Student: A tryptophan stands out at this site on the target, a HAD hydrolase family protein from Fusobacterium. Here are the sequences.

Target: MNKNFIVAIDFDGTITDEKNSRGYPFTGEVRKEAKEGIKKLKENGCKLILWTSRYDWAYKEALDICSEHNIEFDAYNRNLDKIKSSQKIYADFYIDDKSSIEEIDWEKIVNHILKLKYKKEKKYSK

Starting minibinder: MLKEAVERLERDAESPDKARRRMAYKIGFLLDLAGDPSLLRRHYRRRGKKGIREALEEIAGQKFQLTPEEERILNEIIDVMAEEL

Backbone model:
């Protein structure tokens, strides 16, 4: 049924660097490592969901910024097609700086995700 | 309220000019946080157009550091707000 490896990704503080920004309401710079990590996840066949608390004007800005940096997702603040869930978006992994005890390390997170994806694929190959 | 200003922000959000779009998103968001124009109107009555900027900065919780282009765009939006306040 669901053979995809799905990664839900937050925007503020995760894709962007909010520690070195001009401050609220300005959006921080897109992290180079986030752009590279997202690209690597896509190249390895992950399905990506943008999962942000932004709404209305701020949400439009997040989409505009993603478009500017050629960061595309398979779904925006919703499940992939044919997947049902509660208000919690269904994903195999969630990337969010607020879920990290340490400063977000995109390279380590991506490598970990790809190991998990390999394990999932191996399980289903039997 | 501030109908003309919101309509201008909606148009600017569709502009091919990135700076204009980004400023529209920010001001639109700040106006939504304010909920109604009473804070803006009070500041305008006291200090005119400078008061409008000060009110926006109060809503944001900080002073804006803007490029010259961002300053110009903000001032155009403030001019529209002033006509309605």
């Amino acid at each position: 049924m669901n053979k995809n490896f799905i990664v839900a990704i937050d925007f503020d503080g995760t894709i962007t660097d909010e520690k070195n920004s001009r401050g609220y309401p300005f959006t921080g710079e897109v992290r180079k490592e986030a752009k590279e990590g997202i690209k690597k996840l896509k190249e390895n066949g992950c399905k990506l969901i943008l999962w942000t608390s932004r709404y209305d004007w701020a949400y439009k800005e997040a989409l505009d910024i993603c478009s500017e940096h050629n960061i595309e997702f398979d779904a925006y603040n919703r499940n992939l097609d044919k997947i049902k869930s509660s208000q919690k978006i269904y994903a195999d992994f969630y990337i969010d700086d607020k879920s990290s005890i340490e400063e977000i390390d995109w390279e380590k997170i991506v490598n970990h995700i790809l190991k998990l994806k390999y394990k999932k694929e191996k399980k289903y190959s039997k | 309220m501030l109908k003309e200003a919101v309509e201008r922000l909606e148009r600017d959000a569709e502009s091919p000019d990135k700076a204009r779009r980004r400023m529209a998103y920010k001001i639109g968001f700040l106006l939504d946080l304010a909920g109604d124009p009473s804070l803006l109107r009070r500041h305008y009555r006291r200090r005119g157009k400078k008061g409008i900027r000060e009110a926006l900065e109060e809503i944001a919780g900080q002073k804006f550091q803007l490029t010259p282009e961002e300053e110009r765009i903000l001032n155009e939006i403030i001019d529209v707000m002033a006509e309605e306040l």

What surrounds that tryptophan?

Tutor: The target's Trp57 lies in a helical stretch with acidic Glu61, Asp64 and Glu68, near a loop bearing Tyr24, Pro25 and Phe26. The binder meets both, mainly through its second helix. All structures and binding changes here are a model's predictions, not observations. Each design mutates the parent, the best binder so far, and is compared with it.

Student: In the binder's second helix, Lys18 forms a salt bridge with the target's Glu68, and Arg21 with Asp64. What's the binding outcome of K18I with R21K?

Tutor: A predicted reduction. Lys21 still pairs with Asp64, but Ile18 only grazes Glu68. Losing that charge pair may hurt, though this design cannot separate the mutations.

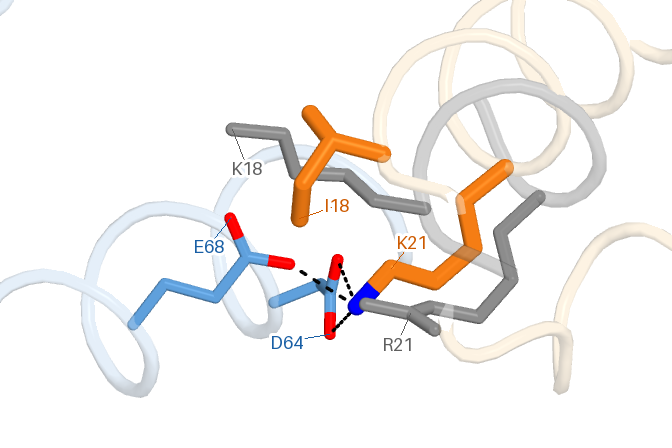
K18I and R21K beside the target's Asp64 and Glu68, with old side chains gray, new ones orange and target residues blue. Here and below, any dashes link polar atoms that lie close in one sampled model; the text follows the consensus of the predictions, so the two can differ.

Student: The binder's Lys26 touches the target's Pro25 and Phe26 and pairs with Glu61, while its loop residue Leu66 rests on Phe26. Gain, loss or no change from K26T with L66Q?

Tutor: No predicted change. Thr26 keeps only Pro25, and Gln66 brushes the target's Arg22. The binder's Ala60 now reaches Pro25, perhaps offsetting the losses.

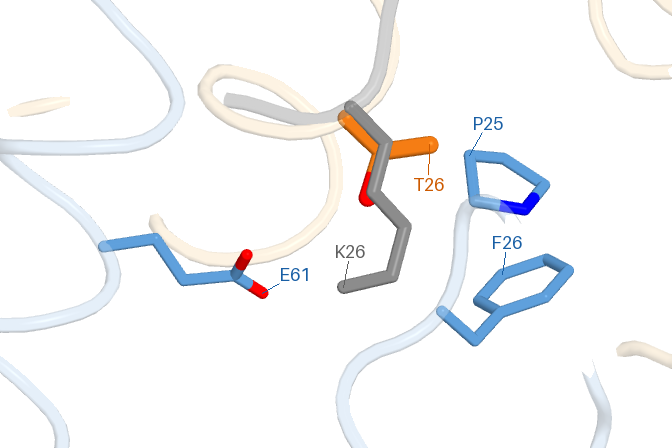
K26T with the target's Pro25, Phe26 and Glu61.

Student: The binder's Tyr25 lies against the target's Lys60, Glu61 and Asp64, hydrogen bonding to Asp64. Would Y25R make a poorer binder?

Tutor: Yes, far poorer in the prediction, with no reliable bound arrangement. Despite the nearby acids, a flexible cation probably cannot replace a flat ring lying across these side chains.

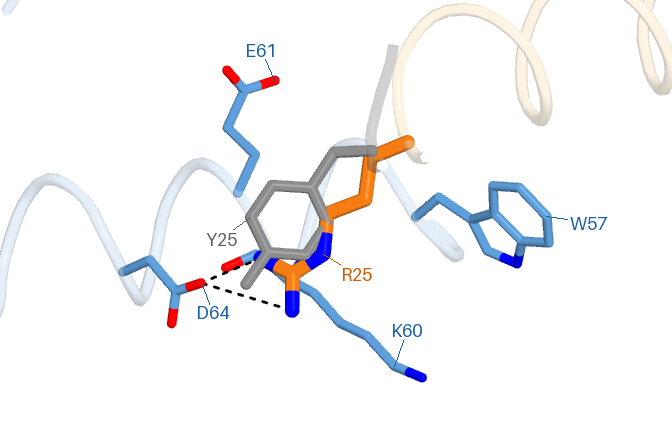
Y25R with the target's Trp57, Lys60, Glu61 and Asp64.

Student: The binder's loop residue Gln62 touches the target's Gly23 and hydrogen bonds to the backbone from Arg22 to Tyr24. With Q62R, plus L66R at the Phe26 contact, would the complex be more or less stable?

Tutor: About equally stable, as modelled. Arg62 trades those bonds for packing on the target's Arg22 and Phe26, and Arg66 finds no lasting partner. This loop seems adaptable.

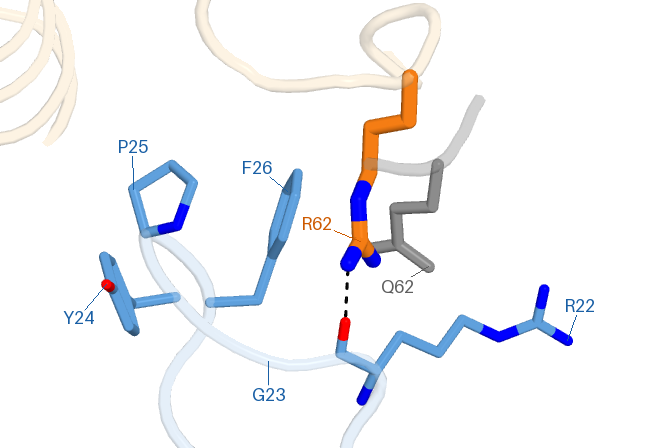
Q62R beside the target's loop from Arg22 to Phe26.

Student: The binder's own Arg22 leans on the target's Glu61 and Ile65 and forms salt bridges with Asp64 and Glu68. Does R22L raise, lower or preserve binding?

Tutor: It lowers predicted binding sharply, leaving the binder's placement uncertain. Leucine is shorter and uncharged, so it presumably leaves that acidic cluster without a key partner.

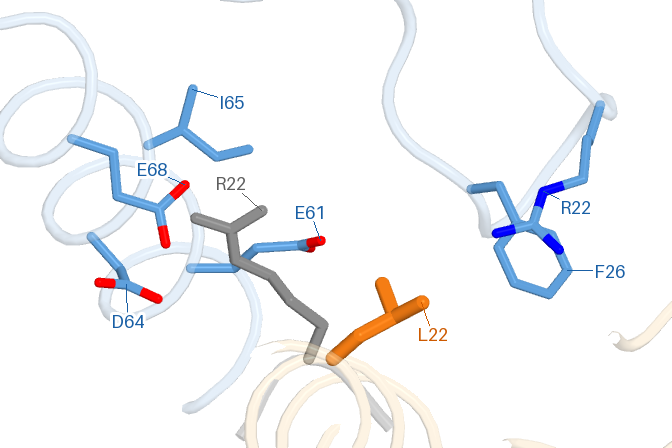
R22L with the target's Glu61, Asp64, Ile65 and Glu68.

Student: The binder's Asp32 sits near the target's like-charged Asp56, and its Glu70, in the fifth helix, pairs with the target's Arg22. What comes of D32N with E70S?

Tutor: No meaningful shift is predicted. Asn32 replaces repulsion with a hydrogen bond to Asp56, while Ser70 loses contact. The effects may cancel, or both may be small.

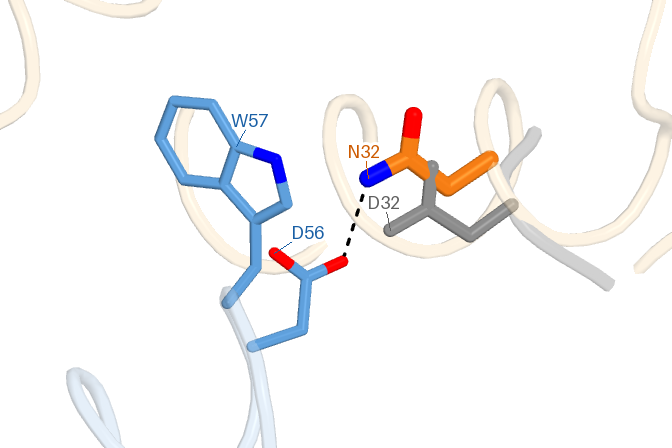
D32N with the target's Asp56 and Trp57.

Student: Back to the binder's Leu66, on the target's Phe26. Gain, loss or no change from L66E?

Tutor: No change, by the calculation. Glu66 makes no persistent contact, so the leucine's packing appears dispensable in this parent.

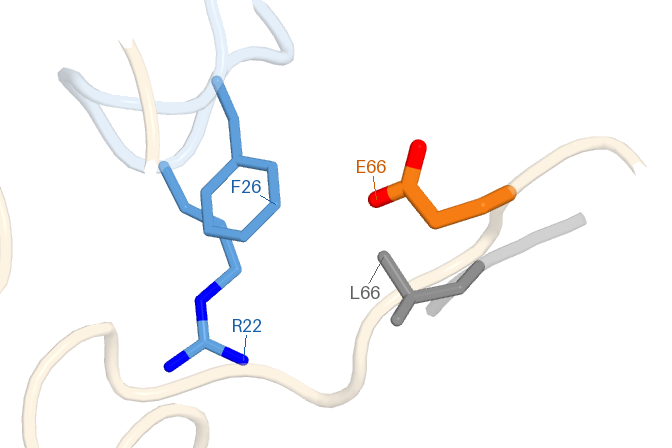
L66E with the target's Arg22 and Phe26.

Student: Ala13, in the binder's first helix, just brushes the target's Trp57. Suppose A13E were present. Would binding be poorer?

Tutor: Yes, it is predicted to be. Glu13 gains packing on Trp57 and a salt bridge with the target's Lys60, so its contacts don't explain the loss. Adding an acid near a largely acidic surface may cost more than it returns.

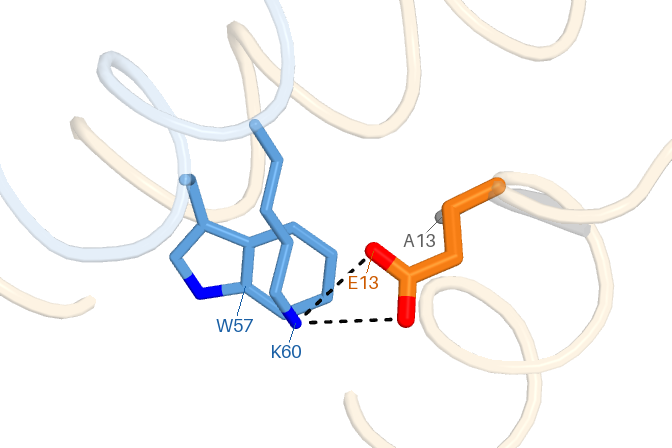
A13E with the target's Trp57 and Lys60.

Student: The binder's Arg21 pairs with the target's Asp64. With R21K alone, would the complex be more or less stable?

Tutor: Less stable, as computed. Lys21 keeps the salt bridge, so charge alone seems insufficient; arginine's broad guanidinium may hold the carboxylate better. This also means K18I need not have caused the earlier loss.

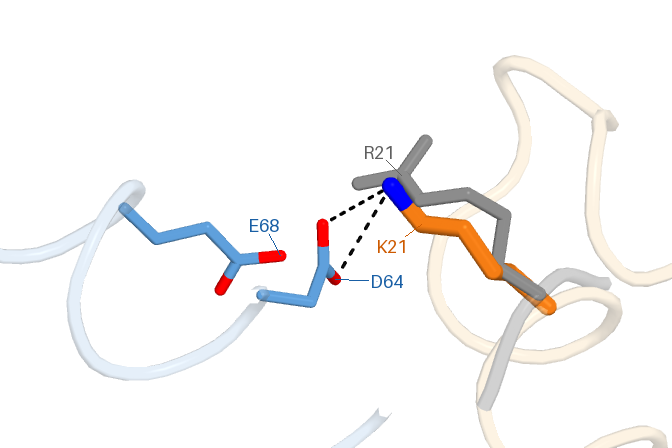
R21K with the target's Asp64 and Glu68.

Student: Now combine that mutation at the Asp64 contact with one at the binder's Ala24, which grazes the target's Trp57. Does R21K with A24D raise, lower or preserve binding?

Tutor: It lowers predicted binding greatly, and no dependable complex emerges. The drop exceeds that of R21K alone, suggesting that a carboxylate beside the tryptophan ring adds harm.

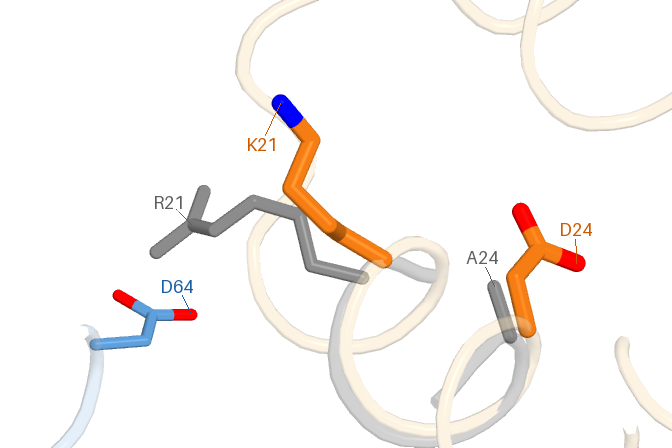
R21K and A24D laid onto the parent's pose, with the target's Asp64.

Student: Leu9, in the binder's first helix, rests against the target's Trp57. What's the binding outcome of L9Y?

Tutor: No meaningful shift in the prediction. Tyr9 also lies on Trp57, and the binder's Ala13 and Tyr25 now pack there too. Either bulky side chain seems adequate.

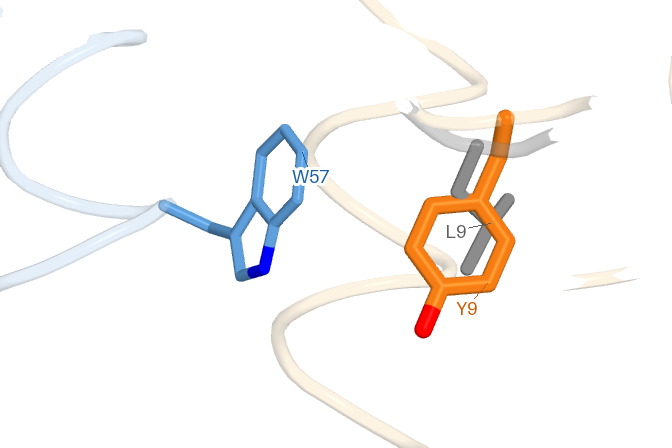
L9Y with the target's Trp57.

Student: The binder's Gln62 bonds to the target's loop backbone. Gain, loss or no change from Q62L?

Tutor: No computed change. Leu62 cannot make those side-chain hydrogen bonds, but settles against the target's Gly23 and Tyr24, which may compensate.

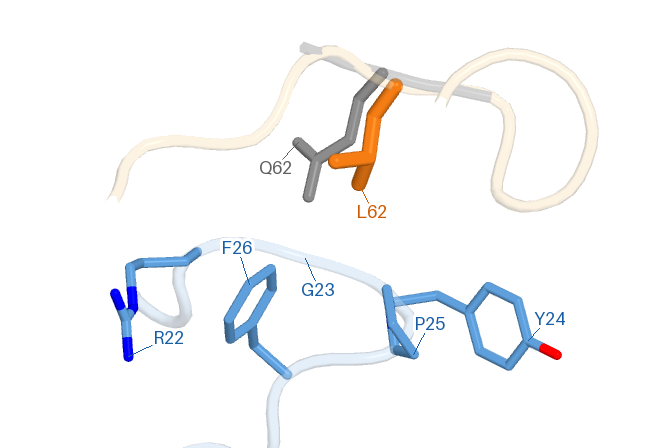
Q62L beside the target's loop from Arg22 to Phe26.

Student: The binder's Lys26 contacts the target's Pro25, Phe26 and Glu61, while its Arg47, in the third helix, has no steady partner on the target. Would K26R with R47K make a poorer binder?

Tutor: No, a far better one is predicted, and it becomes the parent. Arg26 keeps the same partners, despite nearing the target's positive Arg22, and Lys47 still makes no lasting contact. A guanidinium could suit both the rings and the acid, making K26R the likelier cause, but neither mutation is tested alone.

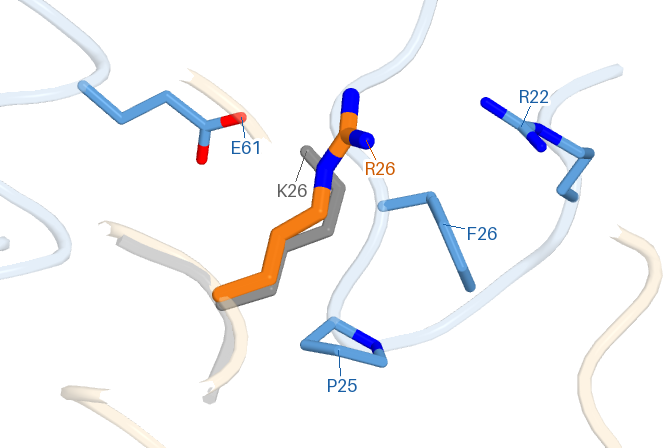
K26R with the target's Arg22, Pro25, Phe26 and Glu61.

Student: In this parent, the binder's Gln62 still bonds to the target's backbone from Arg22 to Tyr24. With Q62N, would the complex be more or less stable?

Tutor: More stable, as modelled, so Q62N is carried forward too. Asn62 keeps those bonds and nestles against Gly23 and Tyr24. The binder's Ala60 also reaches Tyr24, and its Gly28 backbone bonds to Trp57. The shorter amide probably permits a closer fit.

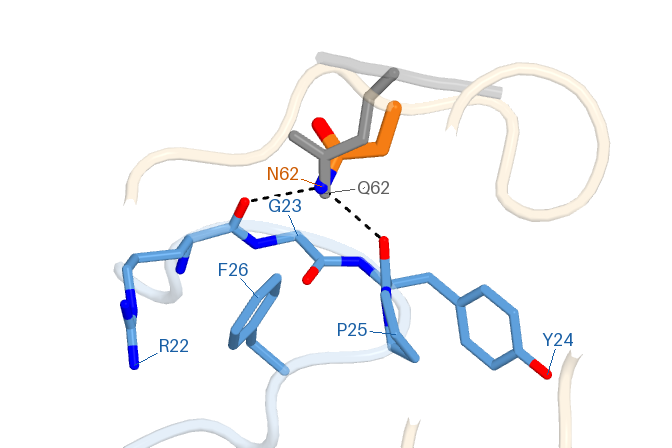
Q62N beside the target's loop from Arg22 to Phe26.

Student: The binder's Leu30 touches the target's Pro25, and its Leu66 touches Phe26. Does L30E with L66E raise, lower or preserve binding?

Tutor: It lowers predicted binding steeply. Neither glutamate holds a contact, and the binder's Arg22 loses its packing on Glu61 and Ile65. Since L66E was tolerated alone, suspicion falls on replacing the nonpolar Leu30, although the parent has changed since then.

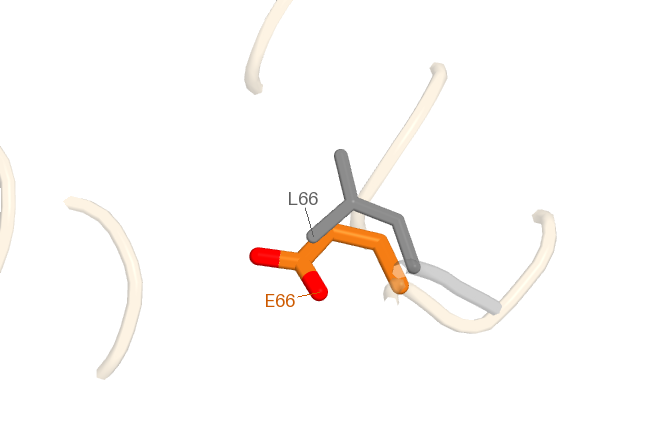
L66E, with the parent laid onto the new pose and no target residue close enough to draw.

Student: The binder's Arg26 lies on the target's Pro25 and Phe26 and pairs with Glu61. What comes of R26Y?

Tutor: A large predicted reduction. Tyr26 keeps the packing but offers Glu61 a hydrogen bond in place of the salt bridge, and the binder's Gly28 loses its bond to Trp57. Uncharged threonine was tolerated in an earlier pair, so the ring's rigid bulk may matter alongside the lost charge.

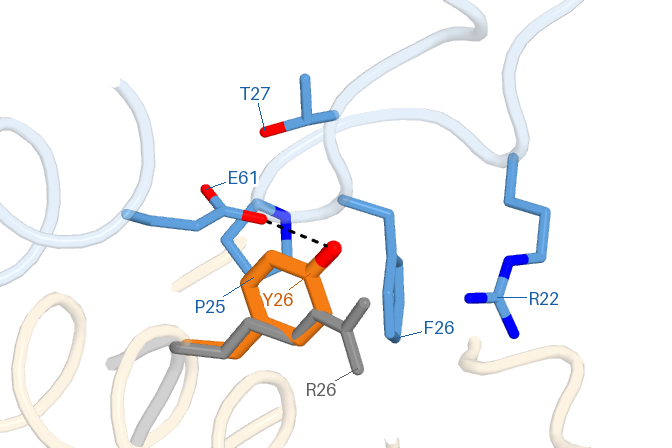
R26Y with the target's Arg22, Pro25, Phe26 and Glu61.

Student: The binder's Tyr25 now spans the target's Trp57, Lys60, Glu61 and Asp64, and its Asp32 remains near Asp56. Gain, loss or no change from Y25H with D32Y?

Tutor: No predicted change. His25 keeps the packing without the hydrogen bond to Asp64, suggesting that the ring matters most. Tyr32 meets the target's Tyr55 and Asp56, which could mask losses, including the binder's Arg26 salt bridge.

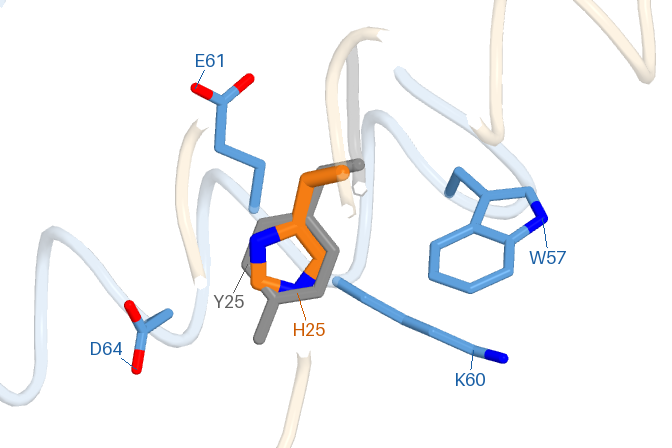
Y25H with the target's Trp57, Lys60, Glu61 and Asp64.

Student: Ala60, in the binder's fourth helix, touches the target's Tyr24, and Asn62 bonds to that loop's backbone. Suppose A60W and N62Y were present. Would binding be poorer?

Tutor: Yes, much poorer by prediction. Trp60 bonds to the Tyr24 backbone and reaches Pro25 and Phe26, but Tyr62 only leans on the target's Arg22. The binder's Gly28, Phe29 and Leu30 each lose a contact, so the added rings together may pry the second helix away.

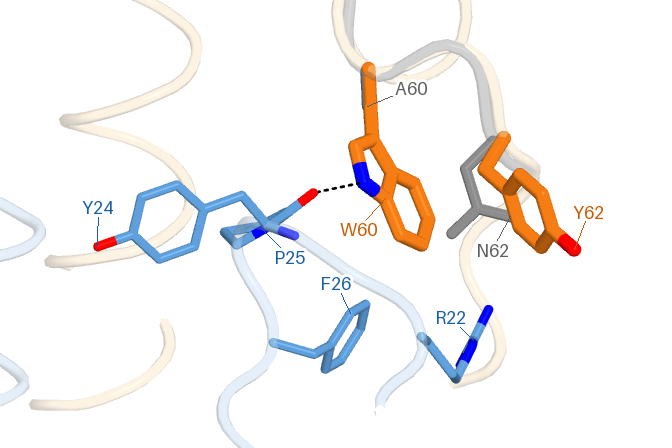
A60W and N62Y with the target's Arg22, Tyr24, Pro25 and Phe26, the parent laid onto the new pose.

Student: The binder's Arg21 pairs with the target's Asp64, and its Ala60 touches Tyr24. With R21N and A60F, would the complex be more or less stable?

Tutor: Far less stable, as computed, with no trustworthy bound arrangement. Asparagine cannot form the salt bridge, and phenylalanine may crowd the target's loop. Either or both could be responsible.

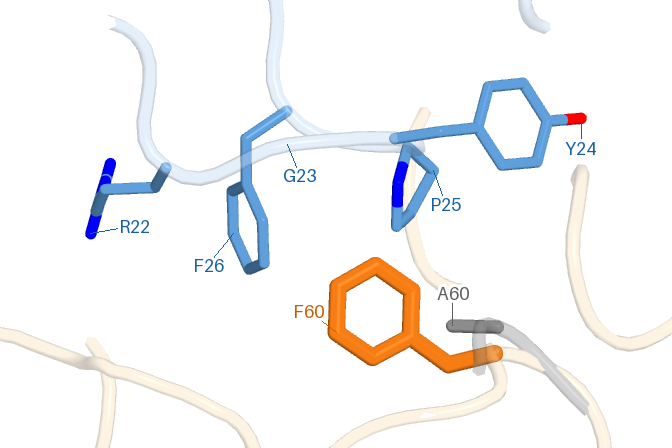
A60F beside the target's loop from Arg22 to Phe26.

Student: Which design is best overall?

Tutor: The one carrying K26R, R47K and Q62N. It is predicted to bind far better than the start, with a confidently modelled interface.

Final minibinder: MLKEAVERLERDAESPDKARRRMAYRIGFLLDLAGDPSLLRRHYRRKGKKGIREALEEIAGNKFQLTPEEERILNEIIDVMAEEL

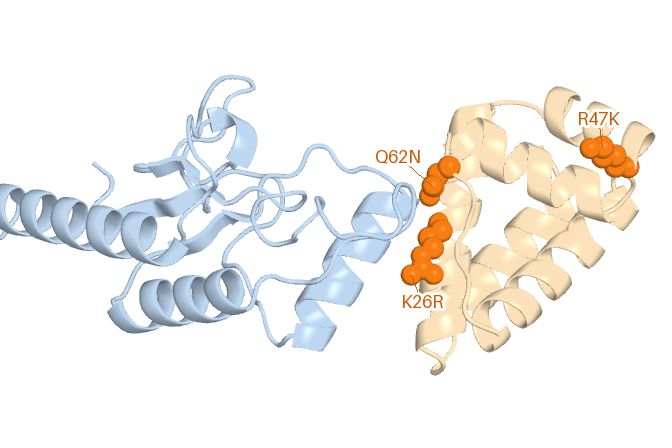
The final complex, with the target pale blue, the binder pale orange and side chains that differ from the start as orange spheres.

Student: So what does this target want from a binder?

Tutor: The predictions favor arginines at binder positions 21, 22 and 26, facing the target's Asp64, Glu68 and Glu61, with a flat ring at 25 lying across the target's helix. At the target's loop, they favor a short amide at binder position 62 to bond with the backbone, and probably a nonpolar residue at 30 and a small one at 60. Binder positions 9, 32, 66 and 70 appear more forgiving.

They disfavor replacing those arginines, even with lysine at 21, and adding acids near the target's Trp57 at binder positions 13 or 24. They also disfavor tyrosine at 26 and, judging from paired mutations, an acid at 30 or large rings at 60 and 62.